Engineer: The target is the growth inhibitor PemK from Ralstonia: MKKQGKSVVIQAISSVAQSPAEGEIWWISLDPTKGHEQNGWRPIVVVSPGNFNDAAGRLIAVPCTTKAAPPGTHRAQLQVQLAETPEPTYAMPDQVRVLDWKEHKAQFRGQRATSAELDAIRERLKVLQGIQ

The starting design is a helical minibinder of 84 residues: MSIEEALDRLVLIAALVYNPEFSNRFGKAFKRFEEAIENGEDLEEILAELEDILDNFKEDVPEETLKELEELVKKAIERARERQ

Backbone model:
């Protein structure tokens, strides 16, 4: 809530009451630094189970980018392209983060990774994080 | 390793186990663990609970993953006791 003082009416931002669930694509602010059209808002893929997210108050987020890595690079091999986004979008498992999702302003816009996309992200995470 | 780093790593590993019962039980215990740390409470009961959960899932979760989780729990408690 910004301001009562300049005749600015701050409408409550619509928020999703449900806990984020695995496979969902949520939009959150990961970096307030400008330089992206969305003012630092970025889609993330939720890769942790919904019941864990609800119980722990934490989730595992894989950030996404619209910039494909150059073909043949290690980064390109790690990226997973998502189908249900309005623009070409690539999940970056090497940038995985643990988030307190209750403290972030997050929006669910109805988009989801497919089962195949989620599986691909999970396999990369297992390798990157040394999980069997 | 700081307590924050240990807790973040613990969550990352536990959430990626992908076992619904484990996720529910460990997630709830983790939440209580964080609360106990934040409130400066005694950690013996929650340590025992966390270790019991890990033992109960030893046939469902890879051994190396359980060993890492156990080490992280112990590290986080060590760091938390240094703060208390």
């Amino acid at each position: 809530m910004k301001k009562q003082g300049k005749s600015v009416v701050i409408q409550a931002i619509s928020s999703v009451a449900q806990s984020p669930a695995e496979g969902e694509i949520w939009w959150i602010s990961l970096d307030p630094t400008k330089g992206h059209e969305q003012n630092g808002w970025r889609p993330i893929v939720v890769v942790s189970p919904g019941n864990f997210n609800d119980a722990a108050g934490r989730l595992i987020a894989v950030p996404c980018t619209t910039k494909a890595a150059p073909p043949g690079t290690h980064r390109a091999q790690l990226q997973v392209q998502l189908a249900e986004t309005p623009e070409p979008t690539y999940a970056m498992p090497d940038q995985v983060r643990v988030l307190d999702w209750k403290e972030h302003k997050a929006q669910f816009r109805g988009q989801r990774a497919t089962s195949a996309e989620l599986d691909a992200i999970r396999e990369r995470l297992k390798v990157l994080q040394g999980i069997q | 390793m700081s307590i924050e780093e240990a807790l973040d790593r613990l969550v990352l590993i536990a959430a990626l186990v992908y076992n619904p019962e484990f996720s529910n039980r460990f997630g709830k215990a983790f939440k209580r663990f964080e609360e106990a740390i934040e409130n400066g409470e005694d950690l013996e009961e929650i340590l025992a609970e966390l270790e019991d959960i890990l033992d109960n899932f030893k046939e469902d979760v890879p051994e190396e993953t359980l060993k890492e989780l156990e080490e992280l729990v112990k590290k986080a408690i060590e760091r938390a006791r240094e703060r208390q």

Where do they meet?

Analyst: The binder's first helix lies against the target's F52, I60, V98, L125 and Q129. The following loop reaches target P49 and R122, and the second helix meets F52 and R58. All structures and changes in binding here are computed, not measured.

Engineer: Binder L12, in the first helix, rests on target I60 and Q129. Does L12I leave binding intact?

Analyst: Yes, and predicted binding improves. Isoleucine keeps both contacts and adds target V96 and V98, while binder A15 gains target S48. Branching closer to the backbone probably suits this hydrophobic strand surface. This mutant becomes the parent sequence.

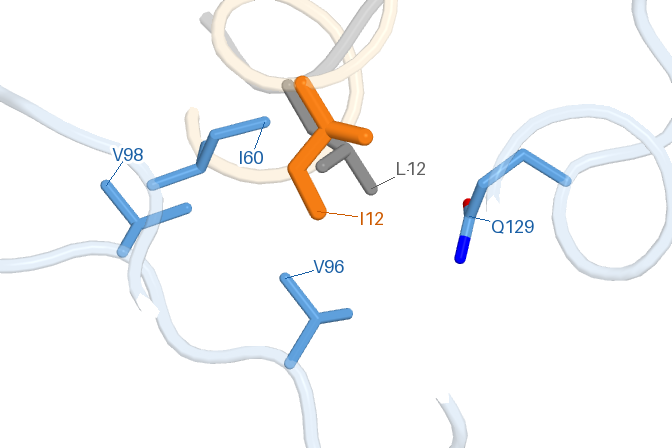
L12I beside target I60, V96, V98 and Q129, with the old side chain gray, the new one orange and target residues blue. Here and below, any dashes link polar atoms that lie close in one sampled model; only those that persist from model to model count as bonds in the text.

Engineer: Along that helix, A14 touches target F52, A15 touches S48, F52 and I60, and L16 touches I60 and L125. Do A14L, A15G and L16Q together hurt binding?

Analyst: Yes, predicted binding falls sharply, and no reliable complex emerges. Leucine may crowd F52, or polar glutamine may suit L16's hydrophobic surroundings poorly, but the effects can't be separated.

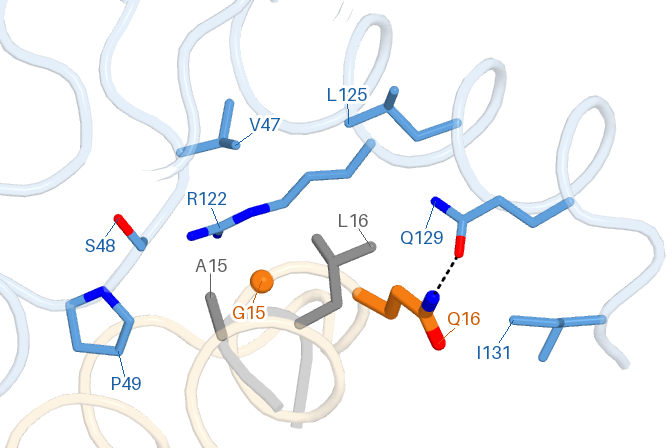
L16Q and A15G with target V47, S48, P49, L125 and I131.

Engineer: Binder I12 lies on target I60, V96, V98 and Q129, with A15 and L16 also on I60. Is it correct that a mutant with I12V, A15K and L16I outperforms the parent sequence?

Analyst: No, it is predicted to underperform badly, with no trustworthy placement. A long, charged lysine in alanine's small space is a plausible cause, though both other mutations also reshape the hydrophobic face.

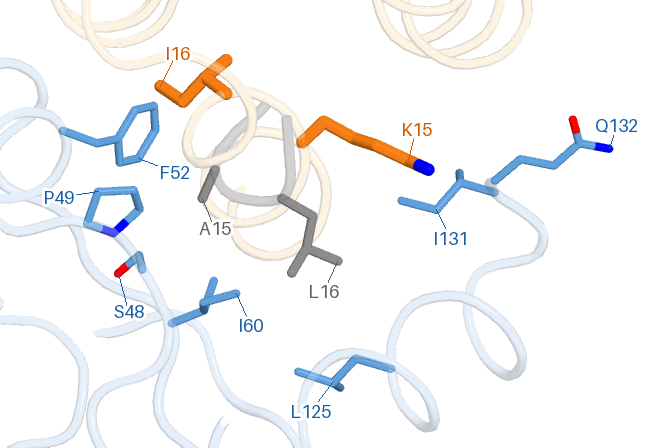
A15K and L16I laid onto the parent's pose, near target S48, F52, I60 and L125.

Engineer: Binder R9, in the first helix, hydrogen-bonds to target Q129, including its backbone. A15 sits against S48, F52 and I60. Say whether R9Q with A15I raises binding.

Analyst: It doesn't; predicted binding is far lower, and the pose is uncertain. Glutamine may fall short of arginine's reach, and isoleucine may overfill the space at 15.

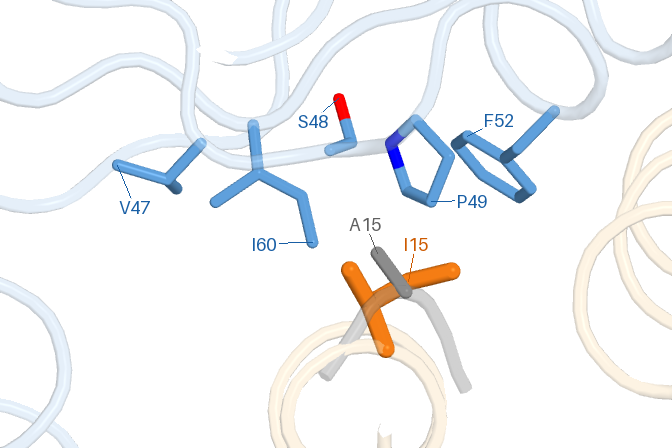
A15I with target V47, S48, P49, F52 and I60.

Engineer: Another mutant pairs A15V, in that same space, with E34A in the second helix, where glutamate forms a salt bridge with target R58. Which direction does binding move?

Analyst: Steeply downward in the prediction, without a dependable pose. Losing the salt bridge could matter, but every mutant so far that enlarges residue 15 fares badly, which suggests crowding.

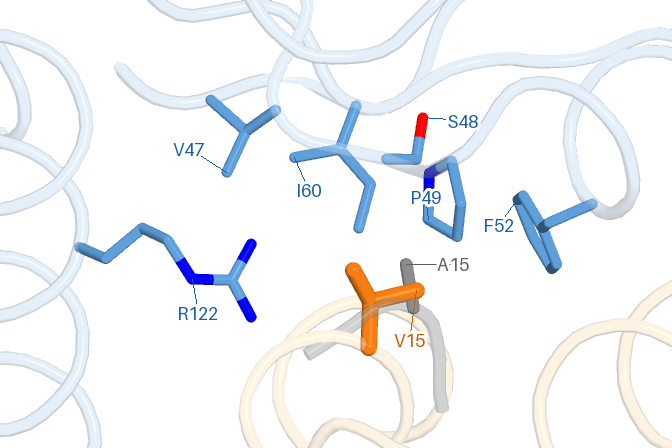
A15V with target V47, S48, P49, F52 and I60.

Engineer: Now E34A, removing that bridge, comes with L47K and E78K in the third and fourth helices, where neither old residue steadily touches the target. Do they leave binding intact?

Analyst: Yes, and computed binding improves. A34 only grazes target R58, and neither lysine makes a lasting contact. Binder K28 gains target A55 and binder F30 gains R58, while L16 loses L125. No single mutation can be credited, but the bridge appears dispensable, pointing to A15V as the previous mutant's problem. All three mutations enter the parent sequence.

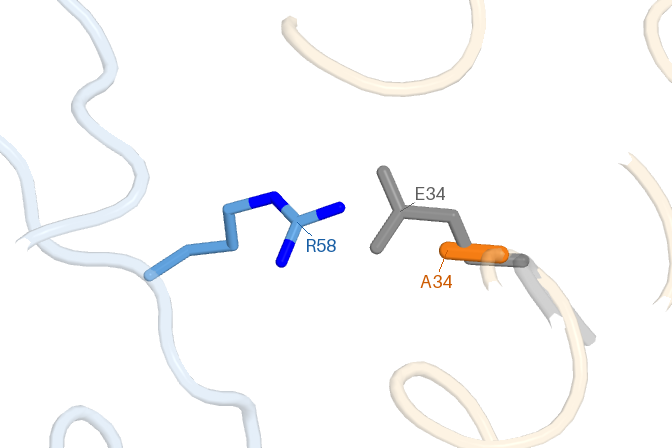
E34A beside target R58.

Engineer: Binder R9 still hydrogen-bonds to target Q129. Does R9E hurt binding?

Analyst: Yes, severely, according to the prediction. Glutamate makes no steady contact, and binder I13 loses target I131. The likely reason is that arginine donates hydrogen bonds, which a backbone carbonyl can accept, whereas the shorter, negative glutamate cannot.

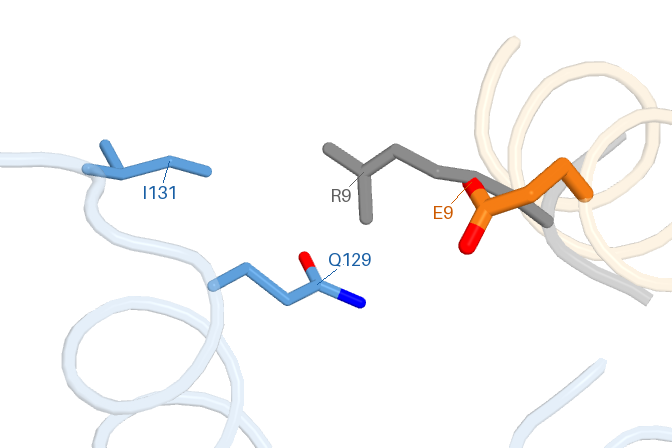
R9E with target Q129 and I131.

Engineer: Binder I12 now touches target I60, V98 and Q129, A14 touches F52, and L16 touches I60 and I131. Does a mutant with I12V, A14F and L16I outperform the parent sequence?

Analyst: No, it is expected to do far worse, and its position is unresolved. Phenylalanine may be too bulky beside F52. However, I12V and L16I also appeared together in an earlier poor mutant, so they remain suspects.

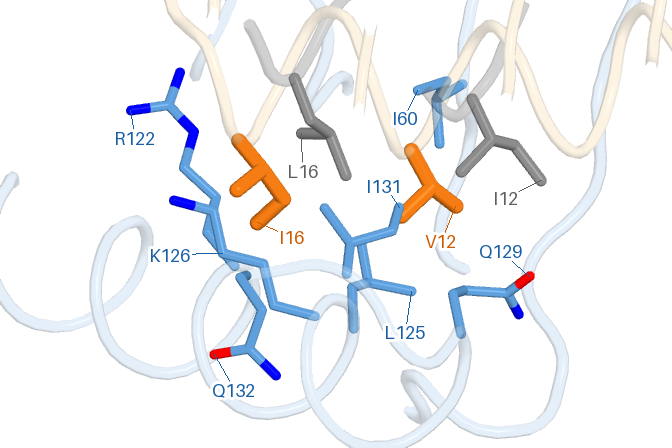
L16I and I12V laid onto the parent's pose, near target I60, L125, Q129 and I131.

Engineer: Binder E64, in the fourth helix, just brushes target Q132. Say whether E64G raises binding.

Analyst: It doesn't; predicted binding is flat. Glycine loses that faint contact, which probably contributes little. The parent sequence keeps E64.

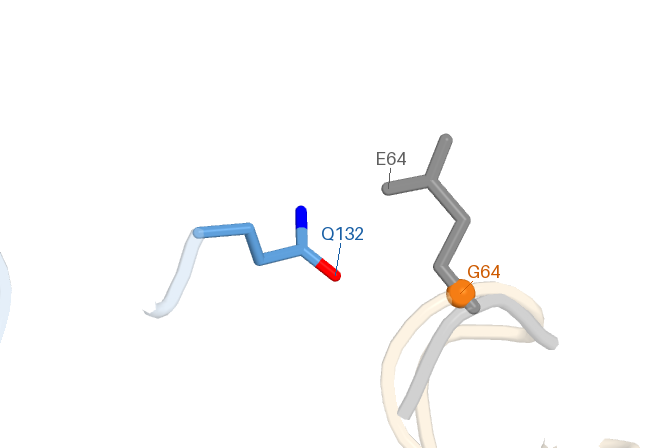
E64G near target Q132.

Engineer: In the binder's loop, Y18 hydrogen-bonds to target R122 and the backbone of V47, and lies against P49 and R122. Which direction does Y18W move binding?

Analyst: Nowhere much; the prediction stays about level. Tryptophan loses both hydrogen bonds but touches target E22, V47, S48, P49 and R122. Broader packing may offset the lost bonds. Y18 stays.

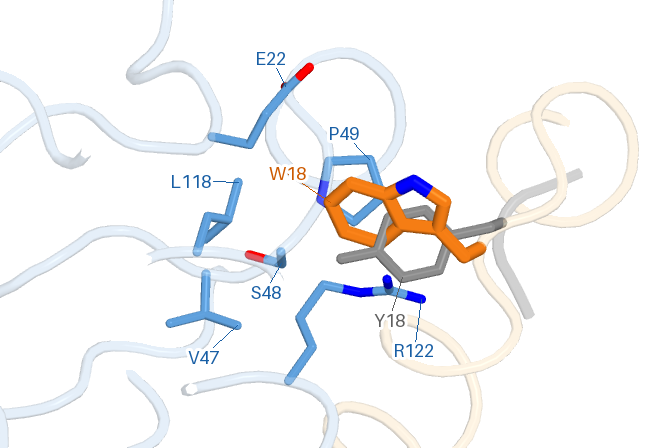
Y18W with target E22, V47, S48, P49 and R122.

Engineer: Binder I13 rests on target I131, and A15 on S48, F52 and I60. Do I13V and A15G leave binding intact?

Analyst: Yes, and modelled binding improves. Valine retains I131, while glycine only skims target V47, S48, P49, F52 and I60. Binder R9 now also packs against Q129 and L16 regains L125, though I12 loses I60. Smaller residues may let the helix settle differently, but neither mutation is tested alone. Both join the parent sequence, so A15G alone seems unlikely to explain the earlier loss with A14L and L16Q.

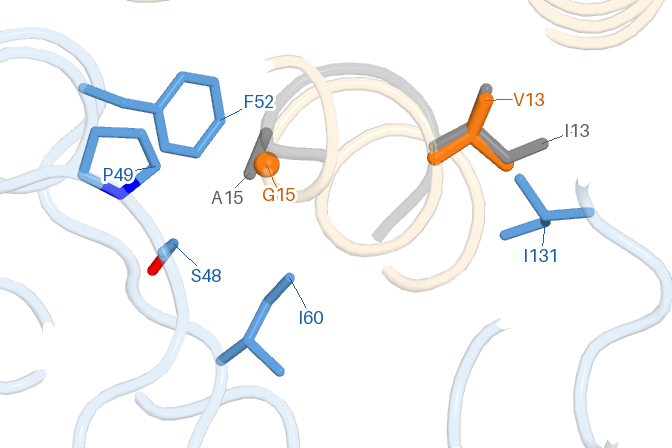
A15G and I13V with target S48, P49, F52, I60 and I131.

Engineer: Binder F30, in the second helix, lies against target A56 and R58. Does F30Y hurt binding?

Analyst: No, predicted binding is essentially unchanged. Tyrosine keeps both contacts, suggesting that the ring does the work and the hydroxyl adds little. F30 is retained.

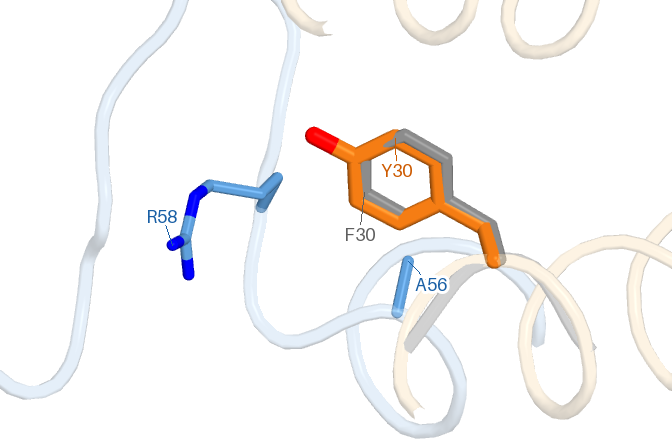
F30Y with target A56 and R58.

Engineer: Binder R9 bonds to target Q129 and also lies against I131, while V11 touches F52, R58 and V98. Is it correct that R9Y with V11P outperforms the parent sequence?

Analyst: No, it falls far behind in the prediction, with no credible pose. Proline lacks the backbone NH that a helix needs, and tyrosine is unlikely to reproduce arginine's bonds. Either could be responsible.

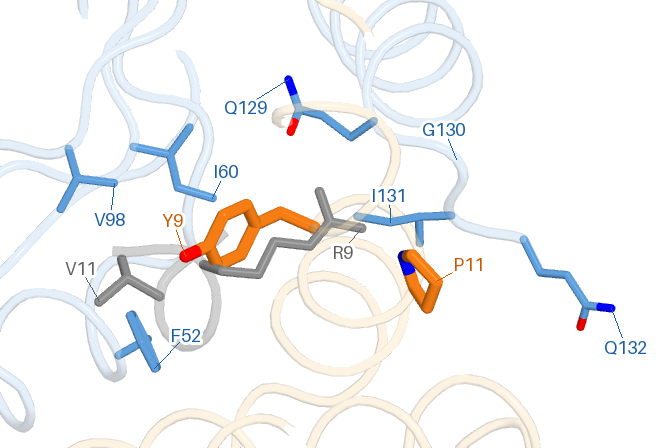
V11P and R9Y laid onto the parent's pose, near target F52, V98, Q129 and I131.

Engineer: Binder V13 touches target I131, F30 touches A56 and R58, and P62, in a loop, grazes Q132. Say whether V13I, F30L and P62A raise binding.

Analyst: They don't; computed binding drops heavily. The binder shifts, and none of the new residues holds a steady contact. R9 stops packing against target Q129, and Y18 loses its hydrogen bond to R122. Isoleucine served at 13 in earlier parents, so losing the ring at 30 or the loop's rigid proline may matter more, though that is unproven.

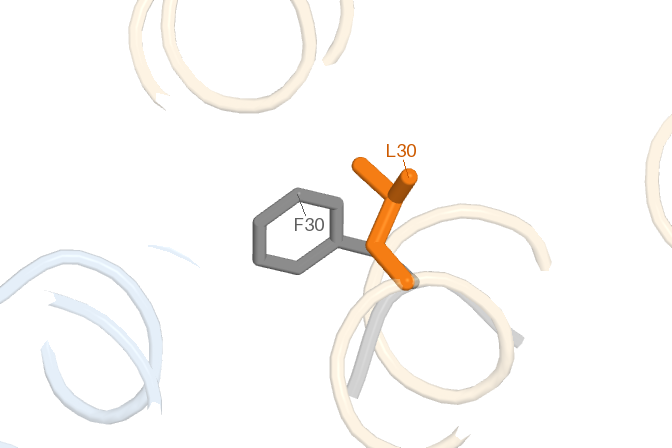
F30L, with the old binder laid onto the new pose and no target residue close enough to draw.

Engineer: Binder A34 makes only slight contact with target R58. Which direction does A34V move binding?

Analyst: It stays about flat in the prediction. Valine reaches R58 just as faintly, suggesting little to gain from extra bulk there. A34 remains.

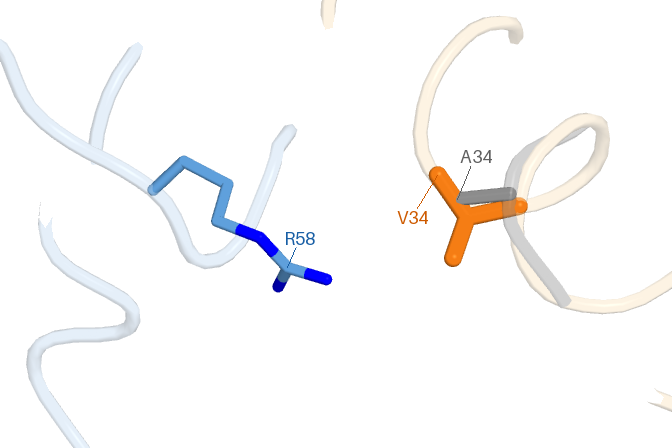
A34V beside target R58.

Engineer: Binder L16 sits on target I60 and L125, and F26, in the second helix, lightly touches F52. Do L16P and F26R leave binding intact?

Analyst: No, they greatly impair predicted binding, and no convincing complex forms. Proline may distort the first helix while removing leucine's packing, and arginine puts charge near a hydrophobic patch. Their contributions can't be separated.

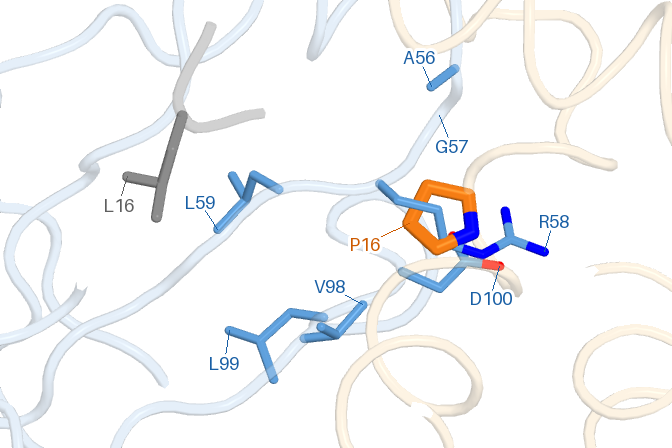
L16P laid onto the parent's pose, with target A56, R58, L59 and V98.

Engineer: Which design is best overall?

Analyst: The one carrying L12I, I13V, A15G, E34A, L47K and E78K. It has a confidently modelled interface and is predicted to bind far better than the starting design: MSIEEALDRLVIVAGLVYNPEFSNRFGKAFKRFAEAIENGEDLEEIKAELEDILDNFKEDVPEETLKELEELVKKAIKRARERQ

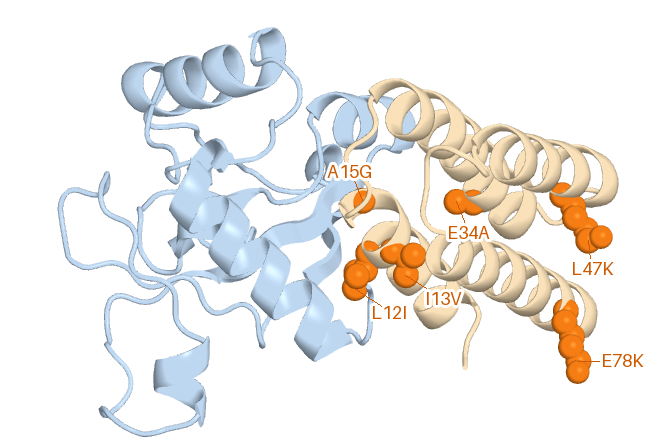
The final complex, with the target pale blue, the binder pale orange and side chains that differ from the start as orange spheres.

Engineer: What does this target want from a binder?

Analyst: The predictions favor a closely fitting hydrophobic helix: binder V11 and A14 against target F52, I12 against V98 and Q129, V13 against I131, and L16 against I60 and L125. They favor arginine at binder position 9 to hydrogen-bond with target Q129, and glycine or alanine at 15. Aromatic rings suit binder position 18, against target P49 and R122, and position 30, against A56 and R58. The binder's salt bridge to R58 and its side chain at 64 appear optional.

They disfavor glutamate at binder position 9. Bulk at 14 or 15, replacing L16, and proline in the first helix also look worth avoiding, although that evidence comes only from mutants carrying several mutations.